Designing a helical minibinder against McbR

The target is McbR, a helix-turn-helix transcriptional regulator from Eubacteriales.

Target sequence: MVLNTALNASAEKSKKQLVYDYLKEQIITNELPPGTLLVERQLCTMLDASRTPIREAIQQLVSENLVTSIPTKGCFVSEVRYEDIAQLYDVREYLEKLAGKLCSQNILPAQLQNLRELAITMTQKLQEGDLDTFYETDTEFHLNLIRYSRNTFLIGSYESLYPQILRITYLIHSVPSGLSEADCYHLKIVDALEHHDPQDAEYQIGEHIRICKANYLKLFAPNLY

Its site combines helices and loops near the start of the chain with others much farther along, mixing hydrophobic patches with acidic side chains. The binder has 63 residues in two helices, the first rich in arginine.

Starting design: MRRRRRRRRRRRRIRRRIRRLRKFQRSLEEAARAAGGNRGIREFAEVLYRATSRRIERLERLL

Computed backbone of the complex, before any changes:
């Protein structure tokens, strides 16, 4: 049995939430590429759903900038533009800097060990040329850093950006220059947290995100003159 | 040489997509369990699970 009803303690999801989760995963994994028109009638048929949960799910995706509503033309999976990446990473930098400062004060030993293990795994996967596992581990490292801060407003803010951060990693087709340089900062961040050094944590995170931003902007912009 | 490297990278990206979609399927199983006696929600999670399976199968044929 693929599905069962053994667990009643978890929160129940509505049909709108299930449609939203489904479409979001399709967008993140690039199964619904940038520029794809979302046709409500086709979605209703494919998913065996009424218009209301479909429309509400699309509206939530619009509010999160995963979908763009163009008056009279419809709703389209949002483009990933150079300028959007630049602005996203500016916000990401400061959210993660705050997380680093908070974690330097309150991270638990098991949480610190988790971050250290992720950092070691990232370096190993990069050396092996397993970039897909590298990117999966990288996004987990940064999300956990945010979550371990225990600041619910910070977590909420970062989680609203997270689909876009993750989506970028599904759209890249080549190895950015400077990936090894960026990776070196993961253990430096962990060391700063272990030493309870908020200024060092902020510095290492800032340098790491700036290098990552530069690497990704090169991939999404013309580089020839 | 460059064609072989490009093919290997393409297959890795497809496998990554499949892994994420399978993880999403596990969250659908959790949602169905959390629905308890809500038959409508359980059945809808199953529809989404099967739609996701069809996508995974399509990706697997590209490997």
């Amino acid at each position: 049995m693929v599905l069962n009803t053994a667990l009643n303690a978890s929160a129940e999801k509505s049909k709108k939430q299930l449609v939203y989760d489904y479409l979001k995963e399709q967008i993140i994994t690039n199964e619904l590429p940038p520029g794809t028109l979302l046709v409500e009638r086709q979605l209703c048929t494919m998913l065996d759903a009424s218009r209301t949960p479909i429309r509400e799910a699309i509206q939530q995706l619009v509010s999160e900038n995963l979908v763009t509503s163009i008056p009279t033309k419809g709703c389209f999976v949002s483009e990933v533009r150079y300028e959007d990446i630049a602005q996203l990473y500016d916000v990401r930098e400061y959210l993660e800097k705050l997380a680093g400062k908070l974690c330097s004060q309150n991270i638990l030993p098991a949480q610190l060990q988790n971050l250290r293990e992720l950092a070691i795994t990232m370096t190993q996967k990069l050396q092996e040329g397993d970039l897909d596992t590298f990117y999966e581990t990288d996004t987990e490292f940064h999300l956990n850093l945010i979550r371990y801060s225990r600041n619910t407003f910070l977590i909420g803010s970062y989680e609203s950006l997270y689909p876009q951060i993750l989506r970028i990693t599904y759209l890249i087709h080549s190895v950015p220059s400077g990936l090894s340089e960026a990776d070196c900062y993961h253990l430096k961040i962990v060391d700063a947290l272990e030493h309870h050094d908020p200024q060092d944590a902020e510095y290492q995170i800032g340098e790491h995100i700036r290098i990552c931003k530069a690497n990704y902007l090169k991939l999404f912009a013309p580089n020839l003159y | 040489m460059r064609r072989r490297r490009r093919r290997r990278r393409r297959r890795r990206r497809i496998r990554r997509r499949i892994r994420r979609l399978r993880k999403f399927q596990r969250s659908l199983e959790e949602a169905a369990r959390a629905a308890g006696g809500n038959r409508g929600i359980r059945e809808f999670a199953e529809v989404l699970y099967r739609a996701t399976s069809r996508r995974i199968e399509r990706l697997e044929r590209l490997l």

Initially, the binder's first helix runs past target E25, E31, D132 and Y170, while its second covers target L18, Y22 and L47. Nothing here has been assayed: all structures and effects on binding are a model's predictions. Each variant applies binder mutations to the working design, meaning the best sequence so far.

1. R13Y replaces a first-helix arginine that only grazes target D132, I172 and H173. Predicted binding is stronger, and this becomes the working design. The tyrosine rests against target H173, and binder R19 gains a salt bridge to target D132. A flat ring probably offers the histidine a better packing surface than a flexible arginine does.

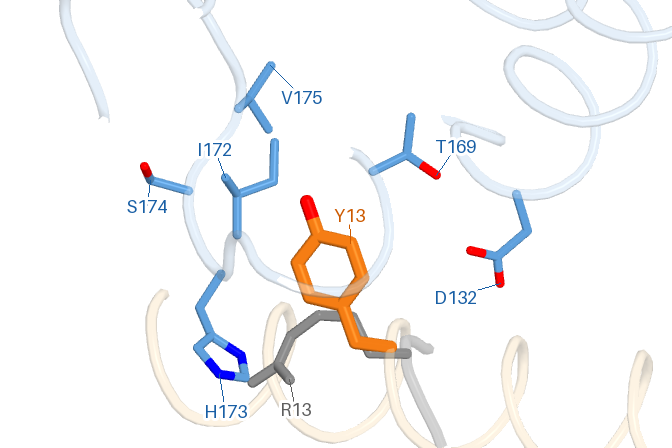
R13Y near target D132, I172 and H173, with the old side chain gray, the new one orange and target residues blue. These views use one predicted model apiece and draw its polar contacts as dashes; a bond that most other predictions lack is treated as absent in the text.

2. R9Q+R16L+R20S alters three first-helix arginines. R9 skims target H173 to V175; R16 hydrogen-bonds to target T169 and contacts D132, Y135 and Y170; R20 forms a salt bridge with target E25 and lies along I28, T29 and Y170. The variant is far inferior by the score and is dropped. L16 retains some packing and S20 hydrogen-bonds to target E25 and Y170, but serine lacks arginine's charge and reach. That may account for some of the loss, though no mutation is isolated.

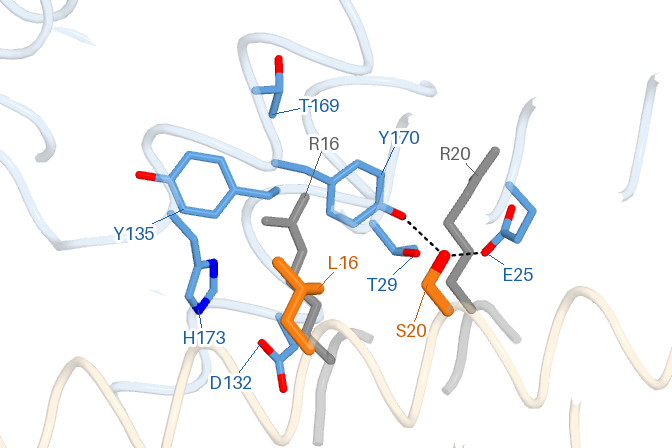
R16L and R20S with target E25, T29, T169 and Y170.

3. R9F puts a ring where arginine lightly meets target H173, S174 and V175. Predicted binding weakens, so R9 stays. The phenylalanine covers target S174 to P176, while binder R16 moves its hydrogen bonding from target T169 to H173. This mixture of gains and losses offers no clear explanation.

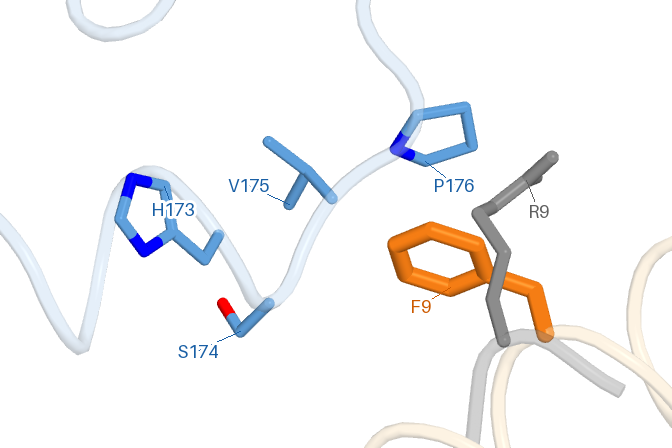
R9F beside target H173, S174, V175 and P176.

4. R16M+R20V+F24L changes the arginines bonded to target T169 and E25, along with the ring lying against target D21, Y22 and E25. By the score it is far inferior, and it is discarded. The model cannot place the binder reliably, so there are no new contacts to read. Shortening three interface side chains at once may leave the helix too little support.

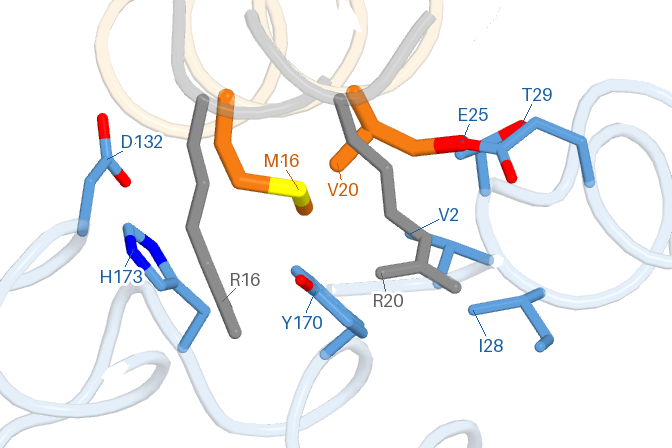
R16M and R20V with target E25, T29, D132 and Y170.

5. A31I enlarges an alanine late in the first helix, just within reach of target L18. The result is inferior by the score and is not kept. Isoleucine contacts target K13 and L18, but binder N38 loses its hydrogen bond to target E12, and binder I41 leaves target K15. The extra bulk seems to disturb the turn between the binder's helices.

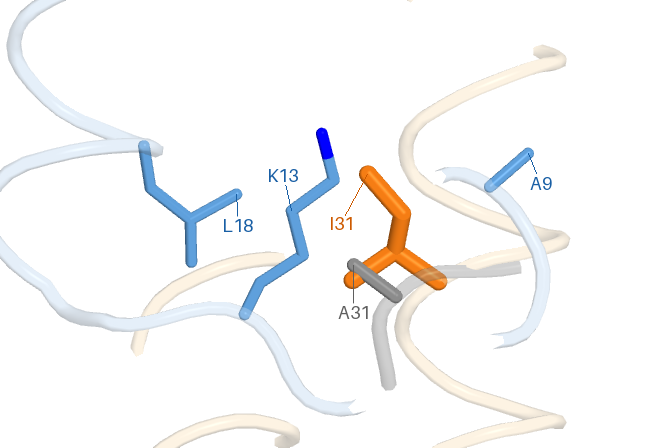
A31I among target A9, K13 and L18.

6. R16S+F24L replaces the partner of target T169 and the ring beside target Y22. Predicted binding is much weaker, and the working design stands. No trustworthy arrangement of the complex emerges. F24L is shared with variant 4, which casts suspicion on it, but both variants also change position 16.

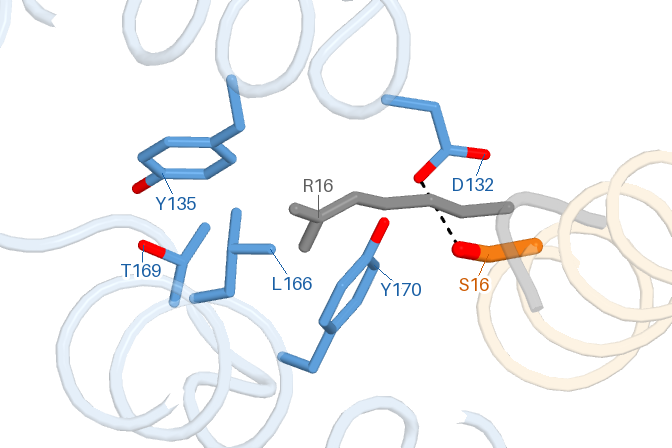
R16S with target D132, Y135, T169 and Y170.

7. R17Q+R19H+R54F removes three positive charges. R17 pairs with target E31 and hydrogen-bonds to the T29 backbone, R19 pairs with target D132, and R54 hardly reaches target M46. This variant proves inferior by the score and is set aside. Q17 hydrogen-bonds to the backbone of target Y170 and H19 to target E136, while F54 finds no lasting partner. Neutral hydrogen bonds may be poor substitutes for salt bridges on this acidic surface.

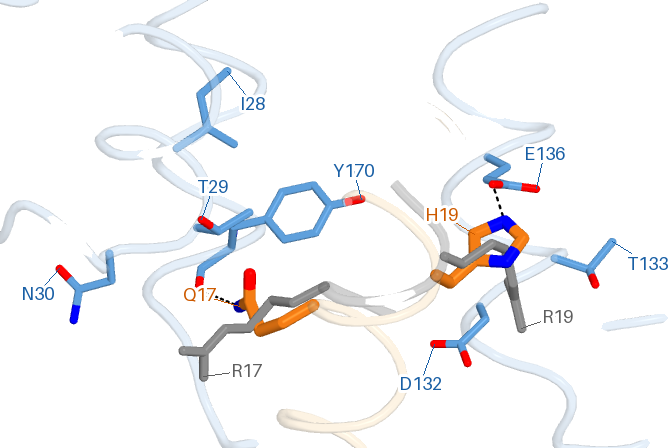
R17Q and R19H near target T29, D132, E136 and Y170.

8. R9Q+R16M exchanges the loosely engaged arginine near target V175 and the one bonded to target T169. The pair is superior by the score, and both are carried forward. Q9 hydrogen-bonds to the backbone of target V175 and touches P176; M16 fits against target D132, Y170 and H173. An amide plausibly suits the exposed loop backbone, and flexible methionine the rings, though their contributions cannot be separated. The bonds to target T169 appear dispensable.

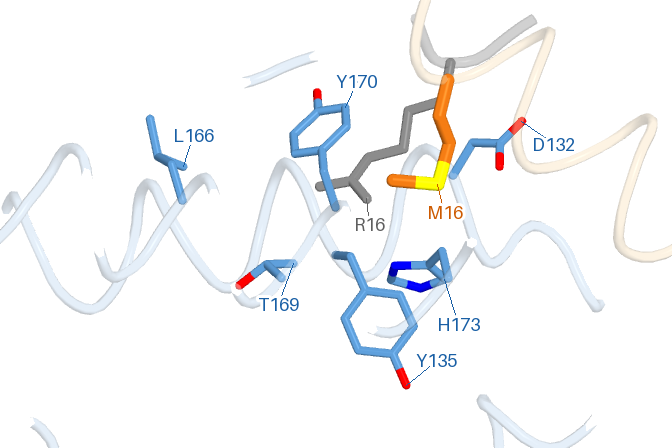
R16M among target D132, T169, Y170 and H173.

9. In L21F+L28F+I56V, the old L21 contacts target T29 and E31, L28 brushes target L18, and I56 has no stable target partner. Predicted binding becomes far weaker, and none is retained. The binder shifts, with F21 against target Y22 and E25 and F28 against target Y22, M46 and L47. Binder Y13, M16 and R17 each lose a contact. The added rings may together pull the helix out of register.

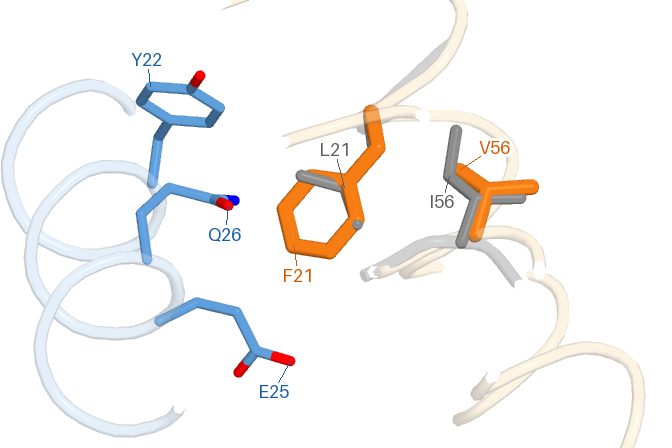
L21F and I56V with target Y22, E25 and Q26, the old binder overlaid on the new pose.

10. A34N+A35Y enlarges two alanines at the end of the first helix, one touching target S10 and the other close to target E12. The variant is inferior by the score, so both alanines remain. N34 loses its contact, Y35 still scarcely reaches target E12, and binder Y13 comes off target Y170. The larger side chains apparently gain nothing to offset these losses.

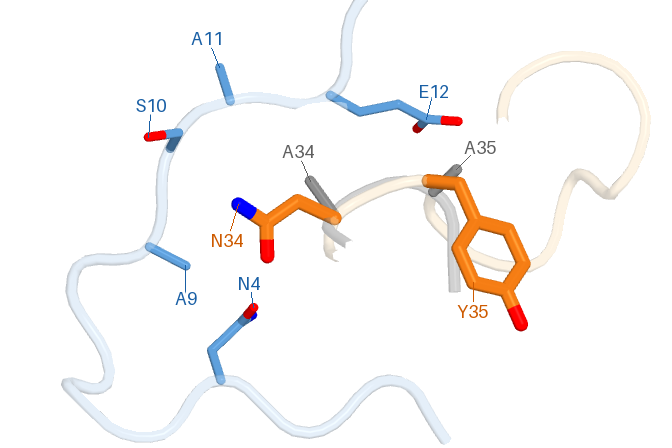
A34N and A35Y beside target S10, A11 and E12.

11. R6M+Y13V+L21E changes an arginine grazing target P176, a tyrosine that now hydrogen-bonds to target N30 and contacts Y170, H173 and S174, and the leucine on target T29 and E31. Much weaker predicted binding rules it out. M6 has no steady partner, V13 keeps only target S174, and E21 sits close to target E25. Lost aromatic packing and repulsion between carboxylates are both likely contributors.

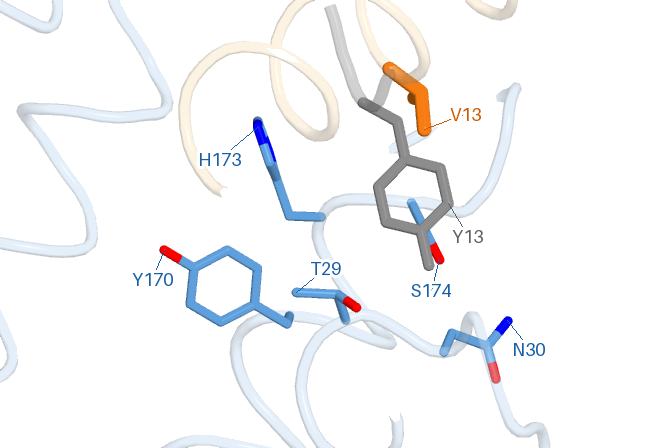
Y13V with target N30, Y170, H173 and S174.

12. L21F+R55I changes one residue in each helix: L21 lies on target T29 and E31, and R55 hydrogen-bonds to target Q26. Predicted binding strengthens, and both mutations join the working design. F21 spans target E25, Q26, T29 and E31, I55 meets target Q26 and E31, and binder R58 gains a salt bridge to that same glutamate. The two hydrophobic side chains probably cover the carbon portions of these polar residues together. L21F also appears in variant 9, so its effect may depend on its companions.

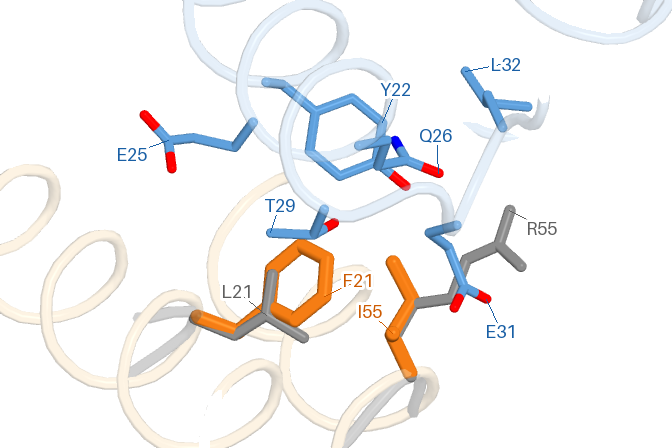
L21F and R55I around target E25, Q26, T29 and E31.

13. M16Y places a ring where methionine meets target D132, Y170 and H173. By the score it is inferior, and M16 is retained. Tyrosine keeps the first two contacts but misses target H173, and binder Y13 loses its hydrogen bond to target N30. A rigid ring probably adapts less well to this space.

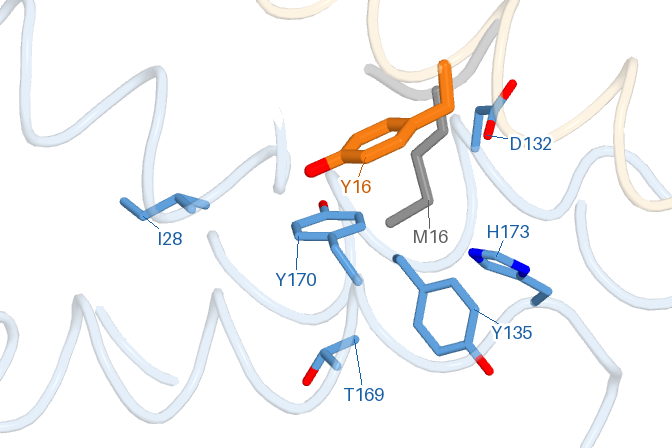
M16Y among target D132, Y135, Y170 and H173.

14. R12A+V47K+E57R replaces an arginine on target L131, a valine on target L47 and a glutamate with no consistent target contact. The combination is superior by the score and becomes the working design. A12 tucks against target L131 and D132, K47 forms a salt bridge with target D48, and R57 remains unengaged. Binder R2 and R5 also gain contacts around target G178. Both the new charge pair and a closer approach allowed by alanine could help, but neither is tested alone.

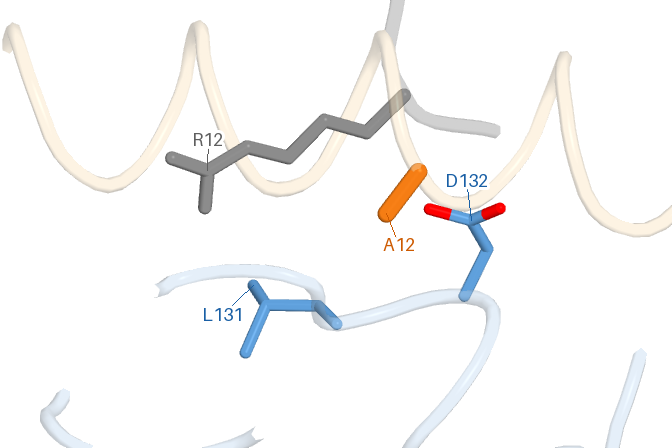
R12A beside target L131 and D132.

15. A12S+F21V+A35S alters the alanine against target L131 and D132, the ring spanning target E25 to E31, and an alanine now free of the target. Predicted binding is far weaker, and the variant is rejected. S12 makes hydrogen bonds to target H173 and the D132 backbone, but V21 and S35 hold no steady contact, and binder R2 and R5 lose loop contacts. Removing the broad ring at 21 is a likely cause, although serine at 12 may contribute.

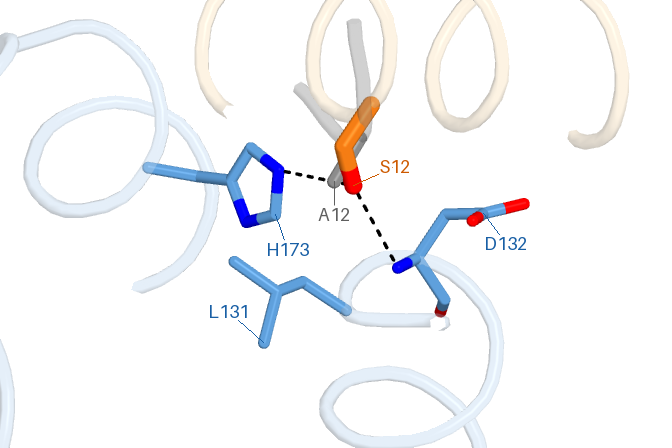
A12S with target L131, D132 and H173.

16. R17E reverses the charge of a residue that pairs with target E31, hydrogen-bonds to the T29 backbone and leans on Y170. It is far inferior by the score, so R17 stays. The glutamate keeps none of these interactions, the binder moves, and its R2 and R5 leave target G178. Repulsion from target E31 in place of attraction is the probable reason.

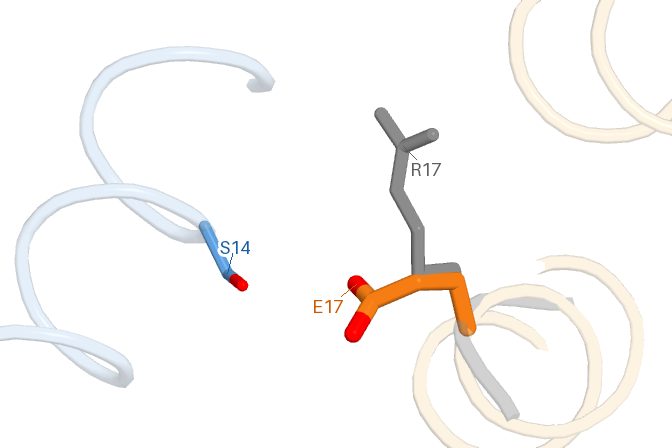
R17E with target S14, the old binder superimposed on the new pose.

17. R5E reverses the charge of an arginine that lies along target G178 to S180 and hydrogen-bonds to S180. Predicted binding is about the same, and the working design keeps R5. E5 touches only target G178. The lost contacts, made with uncharged residues at the edge of the site, seem to contribute little.

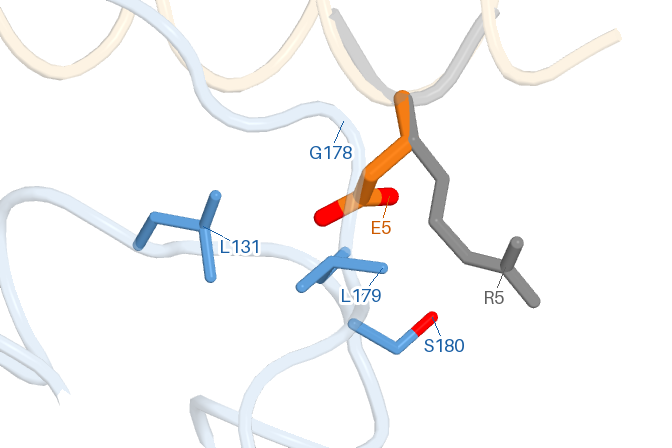
R5E near target G178, L179 and S180.

18. R5E+R20V+N38D combines that reversal with changes to R20, the salt-bridge partner of target E25, and loop residue N38, which now only skims target E12. The variant is inferior by the score and is not adopted. E5 has no stable contact and D38 just reaches target A11. V20 still meets target T29 and Y170 but loses E25 and I28. Since R5E alone makes little difference, the missing salt bridge is a plausible cause, though N38D cannot be excluded.

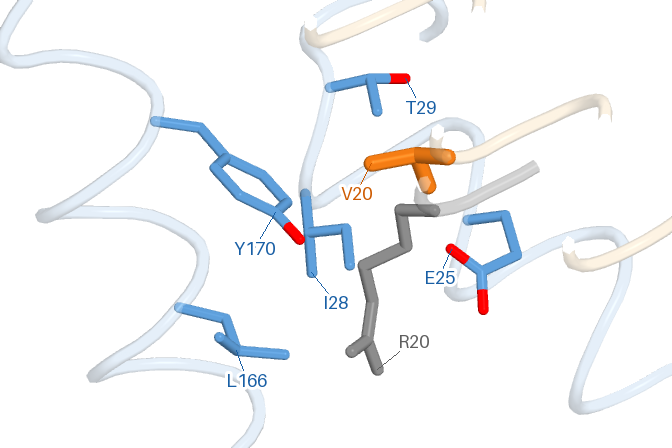
R20V among target E25, I28, T29 and Y170.

The best design overall is variant 14, with far stronger predicted binding than the start and a confidently modelled interface. It carries R9Q+R12A+R13Y+R16M+L21F+V47K+R55I+E57R.

Final design: MRRRRRRRQRRAYIRMRIRRFRKFQRSLEEAARAAGGNRGIREFAEKLYRATSRIIRRLERLL

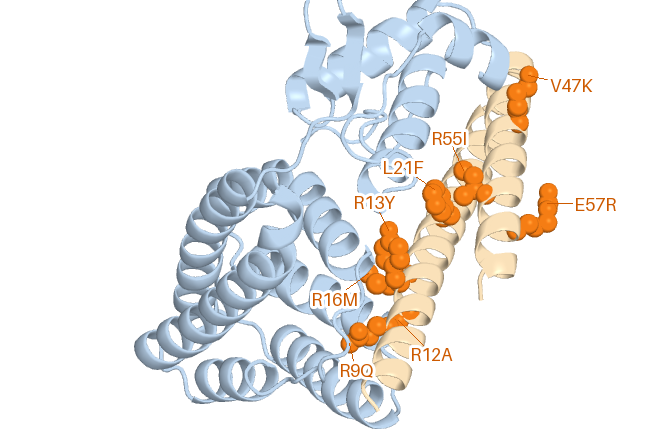
The final complex, with the target pale blue, the binder pale orange and side chains that differ from the start as orange spheres.

For this target, the predictions favor long, positive side chains facing its acids: binder R17 and R58 at target E31, R20 at target E25, R19 at target D132 and E136, and K47 at target D48. The evidence is clearest for R17, the only one of these changed alone. Between the charges, they favor aromatic rings at binder positions 13 and 21, flexible methionine at 16 and a hydrophobic residue at 55, along with a small residue at 12 and an amide at 9. Of these gains, only Y13 arose from a single mutation. Binder F24, F44 and L48 cover the patch around target L18 and Y22, although F24 is changed only in combinations and the other two never.

The predictions disfavor acidic binder residues facing target E25 or E31, rings at binder positions 9 and 16, and combinations that shorten 20, 21 or 24. They also disfavor added bulk late in the first helix, where any new contacts come at the expense of existing ones.